The binder covers a patch of a DUF1659 domain-containing protein from Jeotgalibacillus where a helix lies beside β-strands and loops. The patch mixes hydrophobic side chains with positively charged ones and offers backbone groups for hydrogen bonding.

Target sequence: MAVSYVSDVKLRLVFEDGLKQDGTPVLKRKTLSRIRFAATADQLHNTAQALSSLCSYSLIDTERVETSGIQPF

The binder is an antibody Fv, and it starts as: VH: EVQLVQSGAEVKKPGSSVKVSCKASGGIFSNYAYSWVRQAPGQGLEWMGVIYPKKGSTNYAQKFQGRVTITADESTSTAYMELSSLRSEDTAVYYCARFDLGKLTIDYWGQGTLVTVSS VL: NFMLTQPHSVSESPGKTVTISCTRSSGDDVELPIQWYQQRPGSAPTTVIYEADERPSGVPDRFSGSIDSSSNSASLTISGLKTEDEADYYCQSLDVSTGAFVFGGGTKLTVL

The predicted pose of the binder on its target:
């Protein structure tokens, strides 16, 4: 028997940085660590949009990245 | 080597304006943002505003809104800060600071420009 | 819309270790990187830590940064203190909602 336990949350911003030869986007990622576990999707989205606007990133997607530990009962 | 070289010290009268320059070398000017930070005698660092030359956008601290104008000239790799309606409490050292957009940090500071406002 | 709070002063003896705290006052649920700047008397600030724990080239490895998520704070740790470390230290973070650069009030480090 075991329980799952969130141990870390990260915010990952996915940017378009040009096109490949076949016309598909080249993707780049910027990861912000140590996000509060309670951060909502709205808060993460607003942060990503603000960074994109401020730094002129071509934002494609915003990702919440969770790491969970597995502990026995 | 990256350098931010600011214009020389100035003595101004109350009610006048000052314009400080910051010439950047070492890198592509428009790949960075340029922030202005002042320090009154014996005081801490006080952010004034920033310019993003590629977008041409600016953002000013509320305290300085309406009195500060930050501009950039890409052809000379120079950022400018102009502060109007000067008062004695504007006496400070004014720093430019280069903001690296990829690292989200200031990586280099100018040497500072002393502006003295006295009657 | 947040403030960064630092102790006004800290002191410690040469060769020892000091930690300077930087606490965020309010509830942006995303913790953006904290930077640390050193300002020696009469000099411009210089960056000693960026992205919470990275050192610029030329900064000794006795300077380190850390984050404590449980207390919403960051720390600058200086080990093997030297008299030349006597300076003012500022933390800074970016407020993404406004684009503002937020500085702490500064900490005077005295090396006794």
């Amino acid at each position: 028997m075991a329980v799952s336990y969130v141990s870390d949350v990260k915010l990952r911003l996915v940017f378009e940085d040009g096109l490949k030869q076949d016309g598909t986007p080249v993707l780049k990622r910027k990861t912000l660590s140590r996000i509060r576990f309670a951060a909502t999707a709205d808060q993460l989205h607003n942060t990503a949009q603000a960074l994109s606007s401020l730094c002129s990133y071509s934002l494609i997607d915003t990702e919440r990245v969770e790491t969970s530990g597995i502990q026995p009962f | 080597e990256v350098q931010l070289v600011q214009s020389g010290a100035e003595v101004k009268k109350p009610g006048s304006s000052v314009k400080v320059s910051c010439k950047a070398s070492g890198g592509i000017f428009s790949n960075y943002a340029y922030s202005w930070v002042r320090q009154a005698p014996g005081q801490g660092l006080e952010w004034m505003g920033v310019i993003y030359p590629k977008k041409g956008s600016t953002n000013y601290a509320q305290k300085f809104q309406g009195r500060v104008t930050i501009t950039a000239d890409e052809s000379t790799s120079t950022a400018y800060m102009e502060l109007s309606s000067l008062r004695s409490e504007d006496t400070a050292v004014y720093y430019c600071a280069r903001f690296d957009l990829g690292k989200l940090t200031i990586d280099y500071w100018g040497q500072g420009t002393l502006v003295t406002v006295s009657s | 819309n947040f403030m960064l709070t630092q102790p006004h002063s800290v002191s410690e003896s040469p060769g020892k270790t000091v930690t300077i705290s930087c606490t965020r006052s309010s509830g942006d649920d995303v913790e953006l990187p904290i930077q640390w700047y050193q300002q020696r008397p009469g000099s411009a600030p210089t960056t000693v830590i960026y992205e919470a724990d990275e050192r610029p080239s030329g900064v000794p490895d006795r300077f380190s940064g850390s984050i404590d998520s449980s207390s919403n704070s960051a720390s600058l740790t200086i080990s093997g203190l030297k008299t030349e470390d006597e300076a003012d230290y500022y933390c800074q973070s970016l407020d993404v909602s406004t684009g503002a650069f937020v500085f702490g009030g500064g900490t005077k480090l005295t090396v006794l």

All structures and binding effects described here are computed, not measured. Binder residues are marked VH or VL and numbered sequentially along each chain, not by an antibody scheme.

In the starting design, VL Val30, VL Leu94, VL Val96, VH Tyr52 and VH Leu104 lie against the target helix, which includes Thr47, Leu51 and Leu54. VH Leu101 meets the target loop that follows, at Cys55 and Tyr57. On a neighboring strand, target Lys30 forms a salt bridge with VL Glu51 and a hydrogen bond with the backbone of VH Gly102. Each mutant is made from the running best and compared with it.

## VL D29Y

What happens when D29Y replaces a small acid in CDR-L1 with an aromatic ring? The mutant ranks about level with the starting design, which remains the running best.

VL Asp29 only grazes target Arg36 and Gln43, whereas VL Tyr29 rests against target Asn46. A ring laid on a polar side chain may bury too little hydrophobic surface to matter.

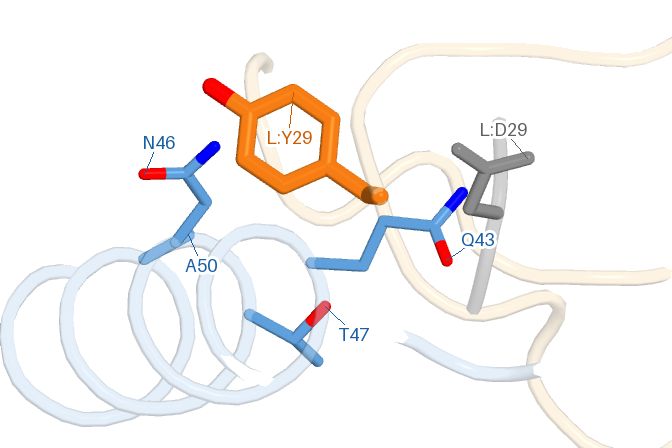
VL D29Y near target Gln43, Asn46, Thr47 and Ala50, with the old binder laid onto the new pose, the old side chain in gray, the new one in orange and target residues in blue. Throughout, dashed lines are the polar contacts of just the one model drawn; the discussion ignores those that don't recur across predictions.

## VL L32Q

How does the design respond to L32Q, which puts a polar amide in CDR-L1? The change is predicted to weaken binding and is dropped.

VL Leu32 makes only glancing contact with the target's own Leu32. With glutamine, the calculation finds no reliable placement for the binder, so there are no new contacts to compare. The leucine may support its loop or help exclude water, but its light contact alone does not explain the result.

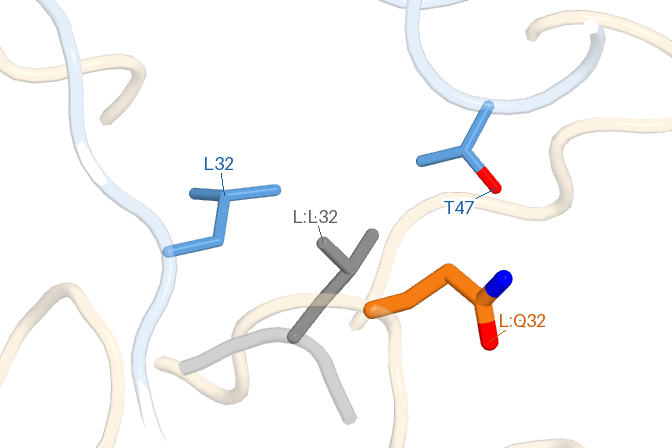
VL L32Q with target Leu32 and Thr47.

## VL D28P

Does D28P, which restricts the backbone of CDR-L1, alter the ranking? It is predicted to be harmless but brings no advantage, so the aspartate stays.

Neither VL Asp28 nor the proline keeps a lasting contact with the target. Proline removes both a charge and a backbone hydrogen-bond donor, which suggests that this design depends on neither here.

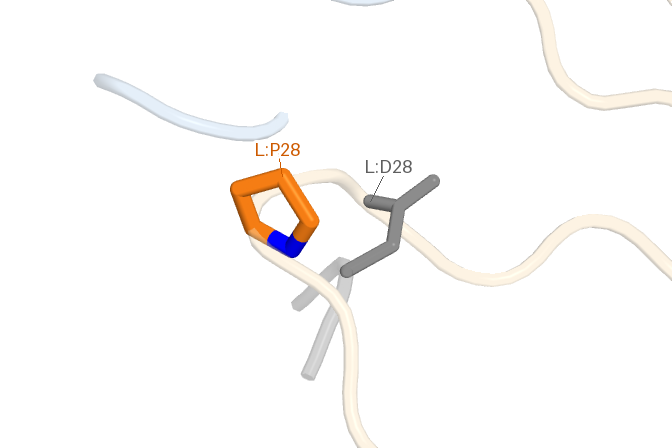
VL D28P with the old binder laid onto the new pose and no target residue near enough to draw.

## VL L94Q

What does L94Q do by trading a leucine for a glutamine in CDR-L3? The calculation disfavors it, and the leucine is retained.

VL Leu94 sits against Leu54 of the target helix. The mutant yields no trustworthy model of the complex, so its contacts are unknown. A plausible reason for the decline is that an amide beside target Leu54 would give up water without gaining a hydrogen-bond partner.

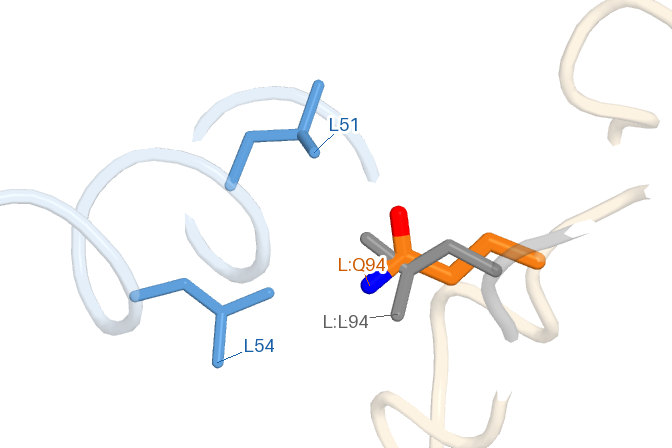
VL L94Q with target Leu51 and Leu54.

## VH L101F

How does L101F, a larger and aromatic side chain in CDR-H3, fare? This mutant ranks higher and becomes the running best.

VH Leu101 touches target Cys55 and hydrogen-bonds through its backbone to target Tyr57. VH Phe101 lacks that bond but keeps target Cys55, and it also reaches Phe15 and Lys30 on the target's strands and Leu51 and Leu54 on its helix. The ring appears to fill a largely hydrophobic space between the two.

That packing seems to outweigh losses elsewhere. VH Lys55 gives up its hydrogen bond to the backbone of target Ser53, VH Leu104 leaves target Leu51, and VL Val30 leaves target Ile35.

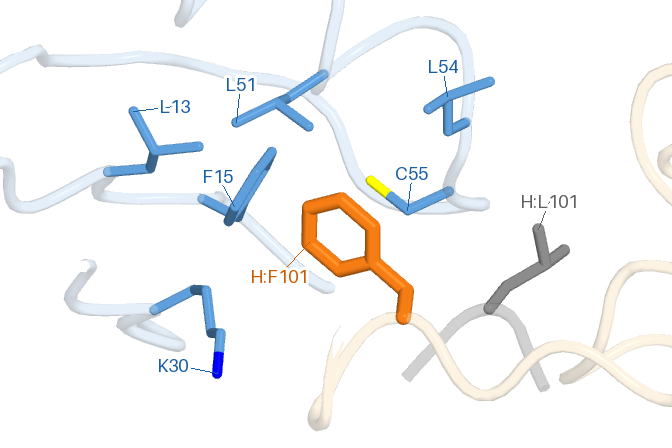
VH L101F with target Leu13, Phe15, Lys30, Leu51, Leu54 and Cys55.

## VL D28S

With VH Phe101 in place, what is the effect of D28S in CDR-L1? The ranking hardly moves, and the change is not carried forward.

In the running best, the backbone of VL Asp28 now hydrogen-bonds to target Arg36 and Gln43. The serine has no persistent contact with the target. Those bonds probably contribute little, perhaps because water can replace them, in keeping with the neutral result for proline.

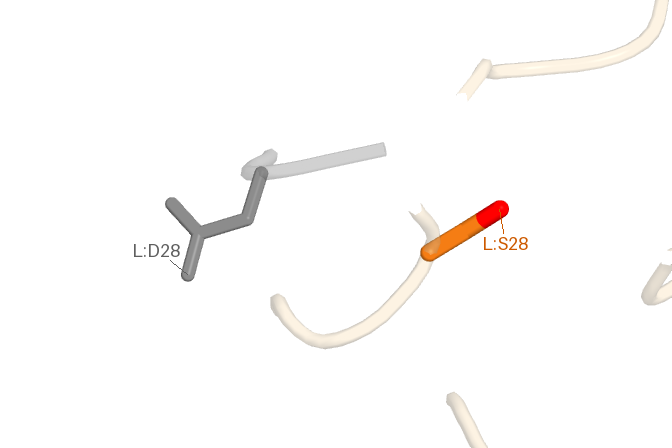
VL D28S with the old binder laid onto the new pose and no target residue within drawing range.

## VL V96T

What follows when V96T exchanges a methyl group for a hydroxyl in CDR-L3? The change is predicted to destabilize the complex, so valine stays.

Both VL Val96 and the threonine lie against target Thr47, and the contacts do not account for the difference. Since the two side chains have nearly the same shape, polarity is the likely cause: a hydroxyl pressed against the helix may lose its water without compensation.

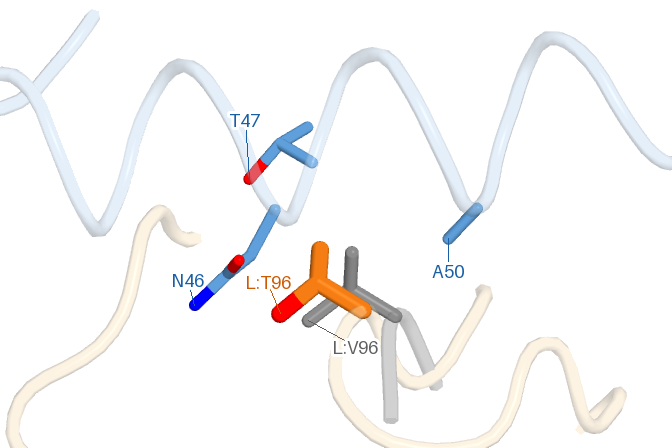
VL V96T with target Asn46, Thr47 and Ala50.

## VH Y52N

What comes of Y52N, which swaps a large ring in CDR-H2 for a short amide? It is predicted to strengthen binding greatly, and the running best becomes VH Y52N/L101F.

VH Tyr52 leans on target Leu54 and Cys55 and hydrogen-bonds to the backbone of that leucine. VH Asn52 bonds instead to the backbone of target Ser53 and Cys55, where the helix gives way to a loop. Helix ends often leave backbone groups unpaired, and a short amide suits them well.

VH Ala33 and VH Val50 now reach target Leu54, while VH Lys55 trades contact with target Ser56 for a hydrogen bond to target Ser52. The smaller residue may let VH settle closer, so the gain could reflect both hydrogen bonding and fit.

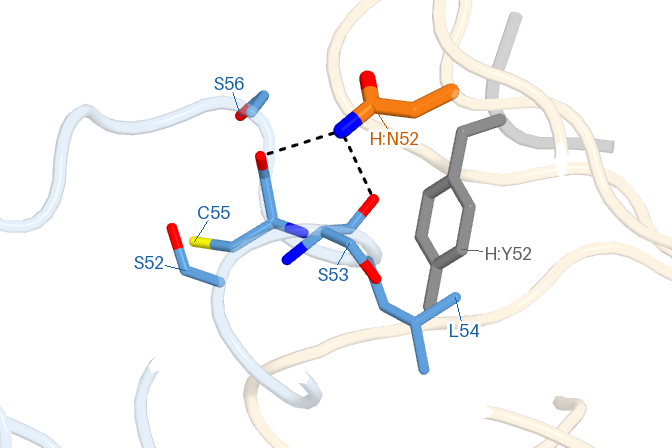
VH Y52N with target Ser52, Ser53, Leu54, Cys55 and Ser56.

## VH N31L

Does it matter when N31L makes a CDR-H1 position hydrophobic? The calculation has no clear preference, and the running best is unchanged.

VH Asn31 brushes target Ser56, and the leucine just skims target Ser56 and Tyr57. Elsewhere, VH Leu104 and VL Pro33 pick up target Leu32, while VH Ala33 loses target Leu54. The position seems too peripheral to bury a leucine usefully.

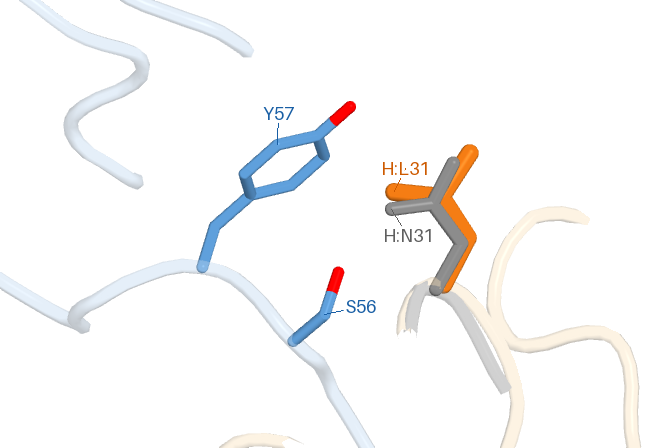
VH N31L with target Ser56 and Tyr57.

## VL A100S

How is A100S, an added hydroxyl in CDR-L3, received? It is predicted to be neutral and is not kept.

Neither VL Ala100 nor the serine engages the target consistently, so the hydroxyl probably avoids burial at the interface. VH Leu104 gains contact with target Leu32, with no evident effect on the ranking.

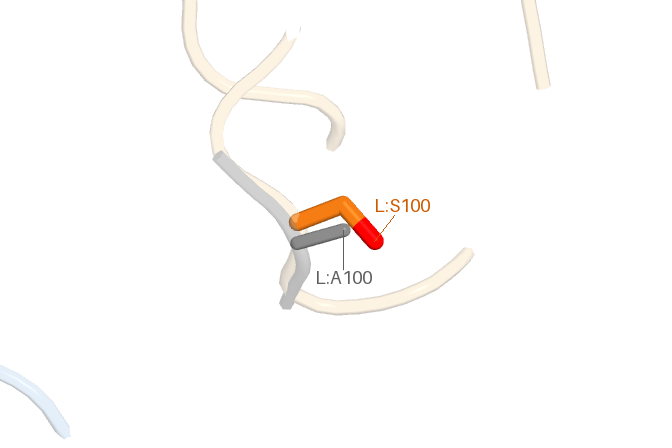
VL A100S, with no target residue close enough to show.

## VL F101L

What does F101L do by replacing an aromatic ring in CDR-L3 with a branched chain? The mutant ranks lower and is set aside.

VL Phe101 presses against target Leu54, but the leucine holds no regular contact with the target. VL Asp29 gains a hydrogen bond to target Gln43, and VH Lys55 loses its bond to target Ser52. Leucine is hydrophobic too, yet it appears too short to cover target Leu54 from here.

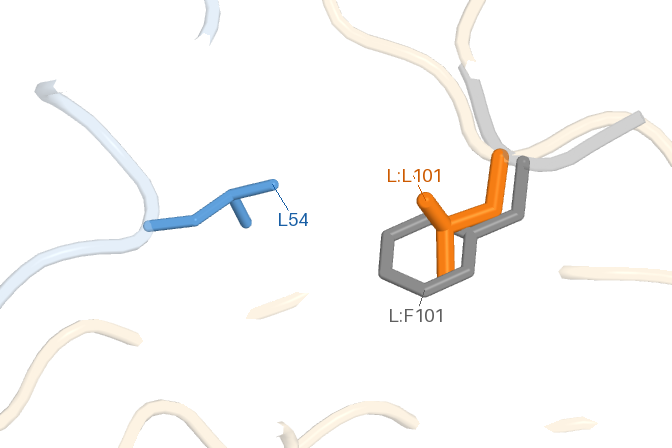
VL F101L with target Leu54.

## VL V30Q

Where does V30Q, a longer and polar side chain in CDR-L1, rank? It comes out about even with the running best, which keeps its valine.

VL Val30 touches Gln43 and Thr47 on the target helix. The glutamine reaches a target loop instead, lying against Ile35 and hydrogen-bonding to the backbone of Arg36. The exchange looks roughly balanced, possibly because the amide finds a partner.

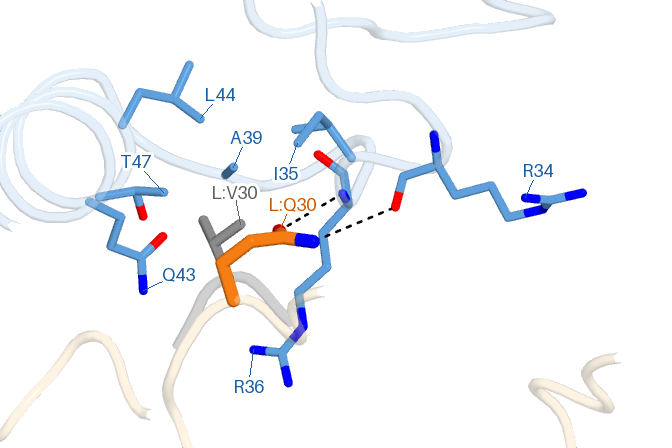
VL V30Q with target Arg34, Ile35, Arg36, Ala39, Gln43, Leu44 and Thr47.

## VH F99L

What happens when F99L turns a CDR-H3 phenylalanine into leucine? The change is predicted to be very harmful, and the phenylalanine remains.

Both VH Phe99 and the leucine contact target Leu54, but the surrounding interface shifts. VH Lys55 loses its hydrogen bond to target Ser52, and VL Val30 loses target Thr47 while gaining Ile35. VH Leu104 gains target Leu32, and VL Leu94 gains target Leu51. These exchanges do not explain so large a drop. The ring may cover target Leu54 more fully or brace CDR-H3.

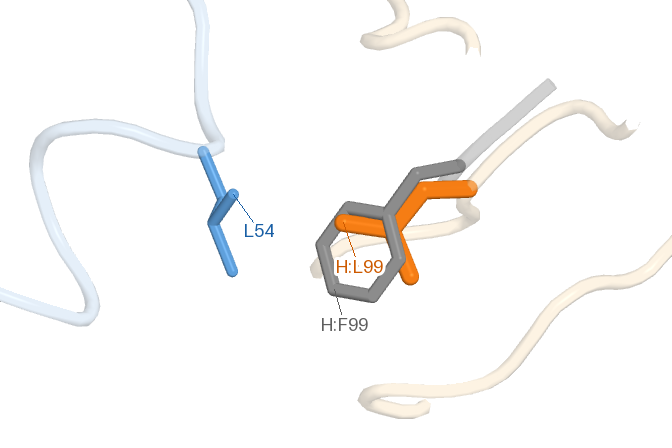
VH F99L with target Leu54.

## VH G102F

How does G102F, a bulky ring where CDR-H3 has no side chain, affect the complex? The calculation favors it, making VH Y52N/L101F/G102F the running best.

VH Gly102 offers only a backbone hydrogen bond to target Lys30. VH Phe102 preserves that bond and adds packing against target Phe15, Lys28, Lys30, Cys55 and Tyr57. Aromatic rings and the hydrocarbon stems of lysines make suitable surroundings for phenylalanine. Filling this space apparently outweighs the loss of the contact between VH Ala33 and target Leu54 and of the bond between VH Lys55 and target Ser52.

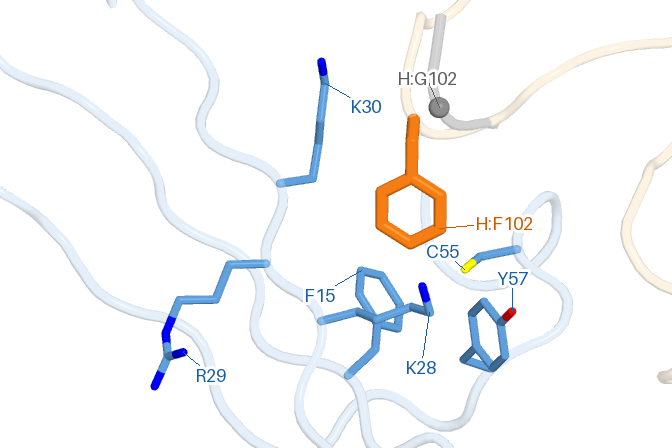
VH G102F with target Phe15, Lys28, Arg29, Lys30, Cys55 and Tyr57.

## VH F102I

What does F102I, a branched aliphatic residue at the same position, bring? Binding is predicted to weaken, so phenylalanine is kept.

VH Ile102 retains the backbone hydrogen bond to target Lys30 but none of the ring's packing, and neighboring VH Phe101 loses target Leu54. Glycine and isoleucine both rank below phenylalanine while making the same bond, which points to the ring's reach and flat shape as its advantage.

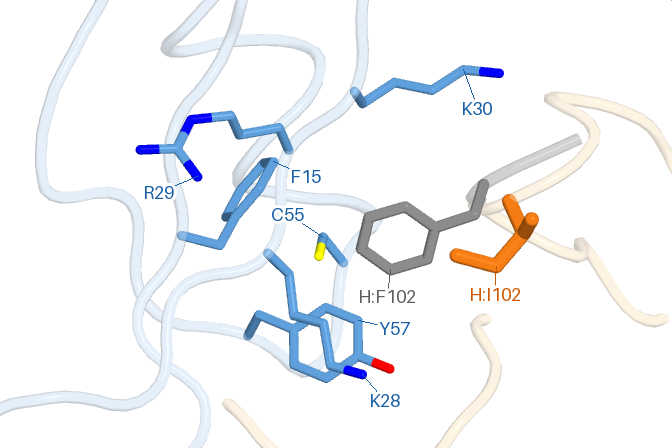
VH F102I with target Phe15, Lys28, Arg29, Lys30, Cys55 and Tyr57.

## What this target wants

The best design overall carries VH Y52N/L101F/G102F with VL unchanged. It ranks far higher than the start, and its interface is predicted with confidence.

Its sequence is: VH: EVQLVQSGAEVKKPGSSVKVSCKASGGIFSNYAYSWVRQAPGQGLEWMGVINPKKGSTNYAQKFQGRVTITADESTSTAYMELSSLRSEDTAVYYCARFDFFKLTIDYWGQGTLVTVSS VL: NFMLTQPHSVSESPGKTVTISCTRSSGDDVELPIQWYQQRPGSAPTTVIYEADERPSGVPDRFSGSIDSSSNSASLTISGLKTEDEADYYCQSLDVSTGAFVFGGGTKLTVL

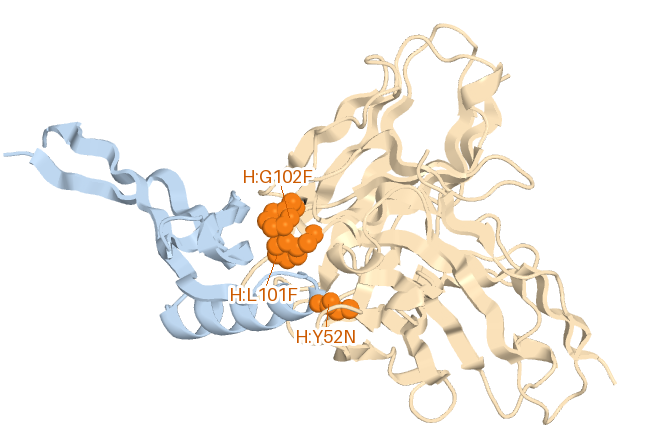
The whole final complex, with the target in pale blue, the binder in pale orange and the side chains of VH Y52N/L101F/G102F as orange spheres.

The predictions favor a hydrophobic enclosure around target Leu54, formed by VH Val50, VH Phe99, VH Phe101, VL Leu94 and VL Phe101. They also favor aromatic rings at VH 101 and 102, which extend the packing to target Phe15, Lys30 and Cys55. At VH 52 they strongly prefer asparagine to tyrosine, with its short amide bonding to the target backbone where the helix ends. Along the helix, nonpolar VL Leu32 and VL Val96 meet target Leu51 and Thr47, respectively. The salt bridge between VL Glu51 and target Lys30 is present in both the starting and final designs, though no mutant tests its value.

The changes to avoid, by these predictions, are polar replacements at VL 32, 94 and 96, and aliphatic replacements for the rings at VL 101, VH 101, VH 102 and especially VH 99. VL 28, 29, 30 and 100 and VH 31 tolerate the changes tried, without a predicted gain.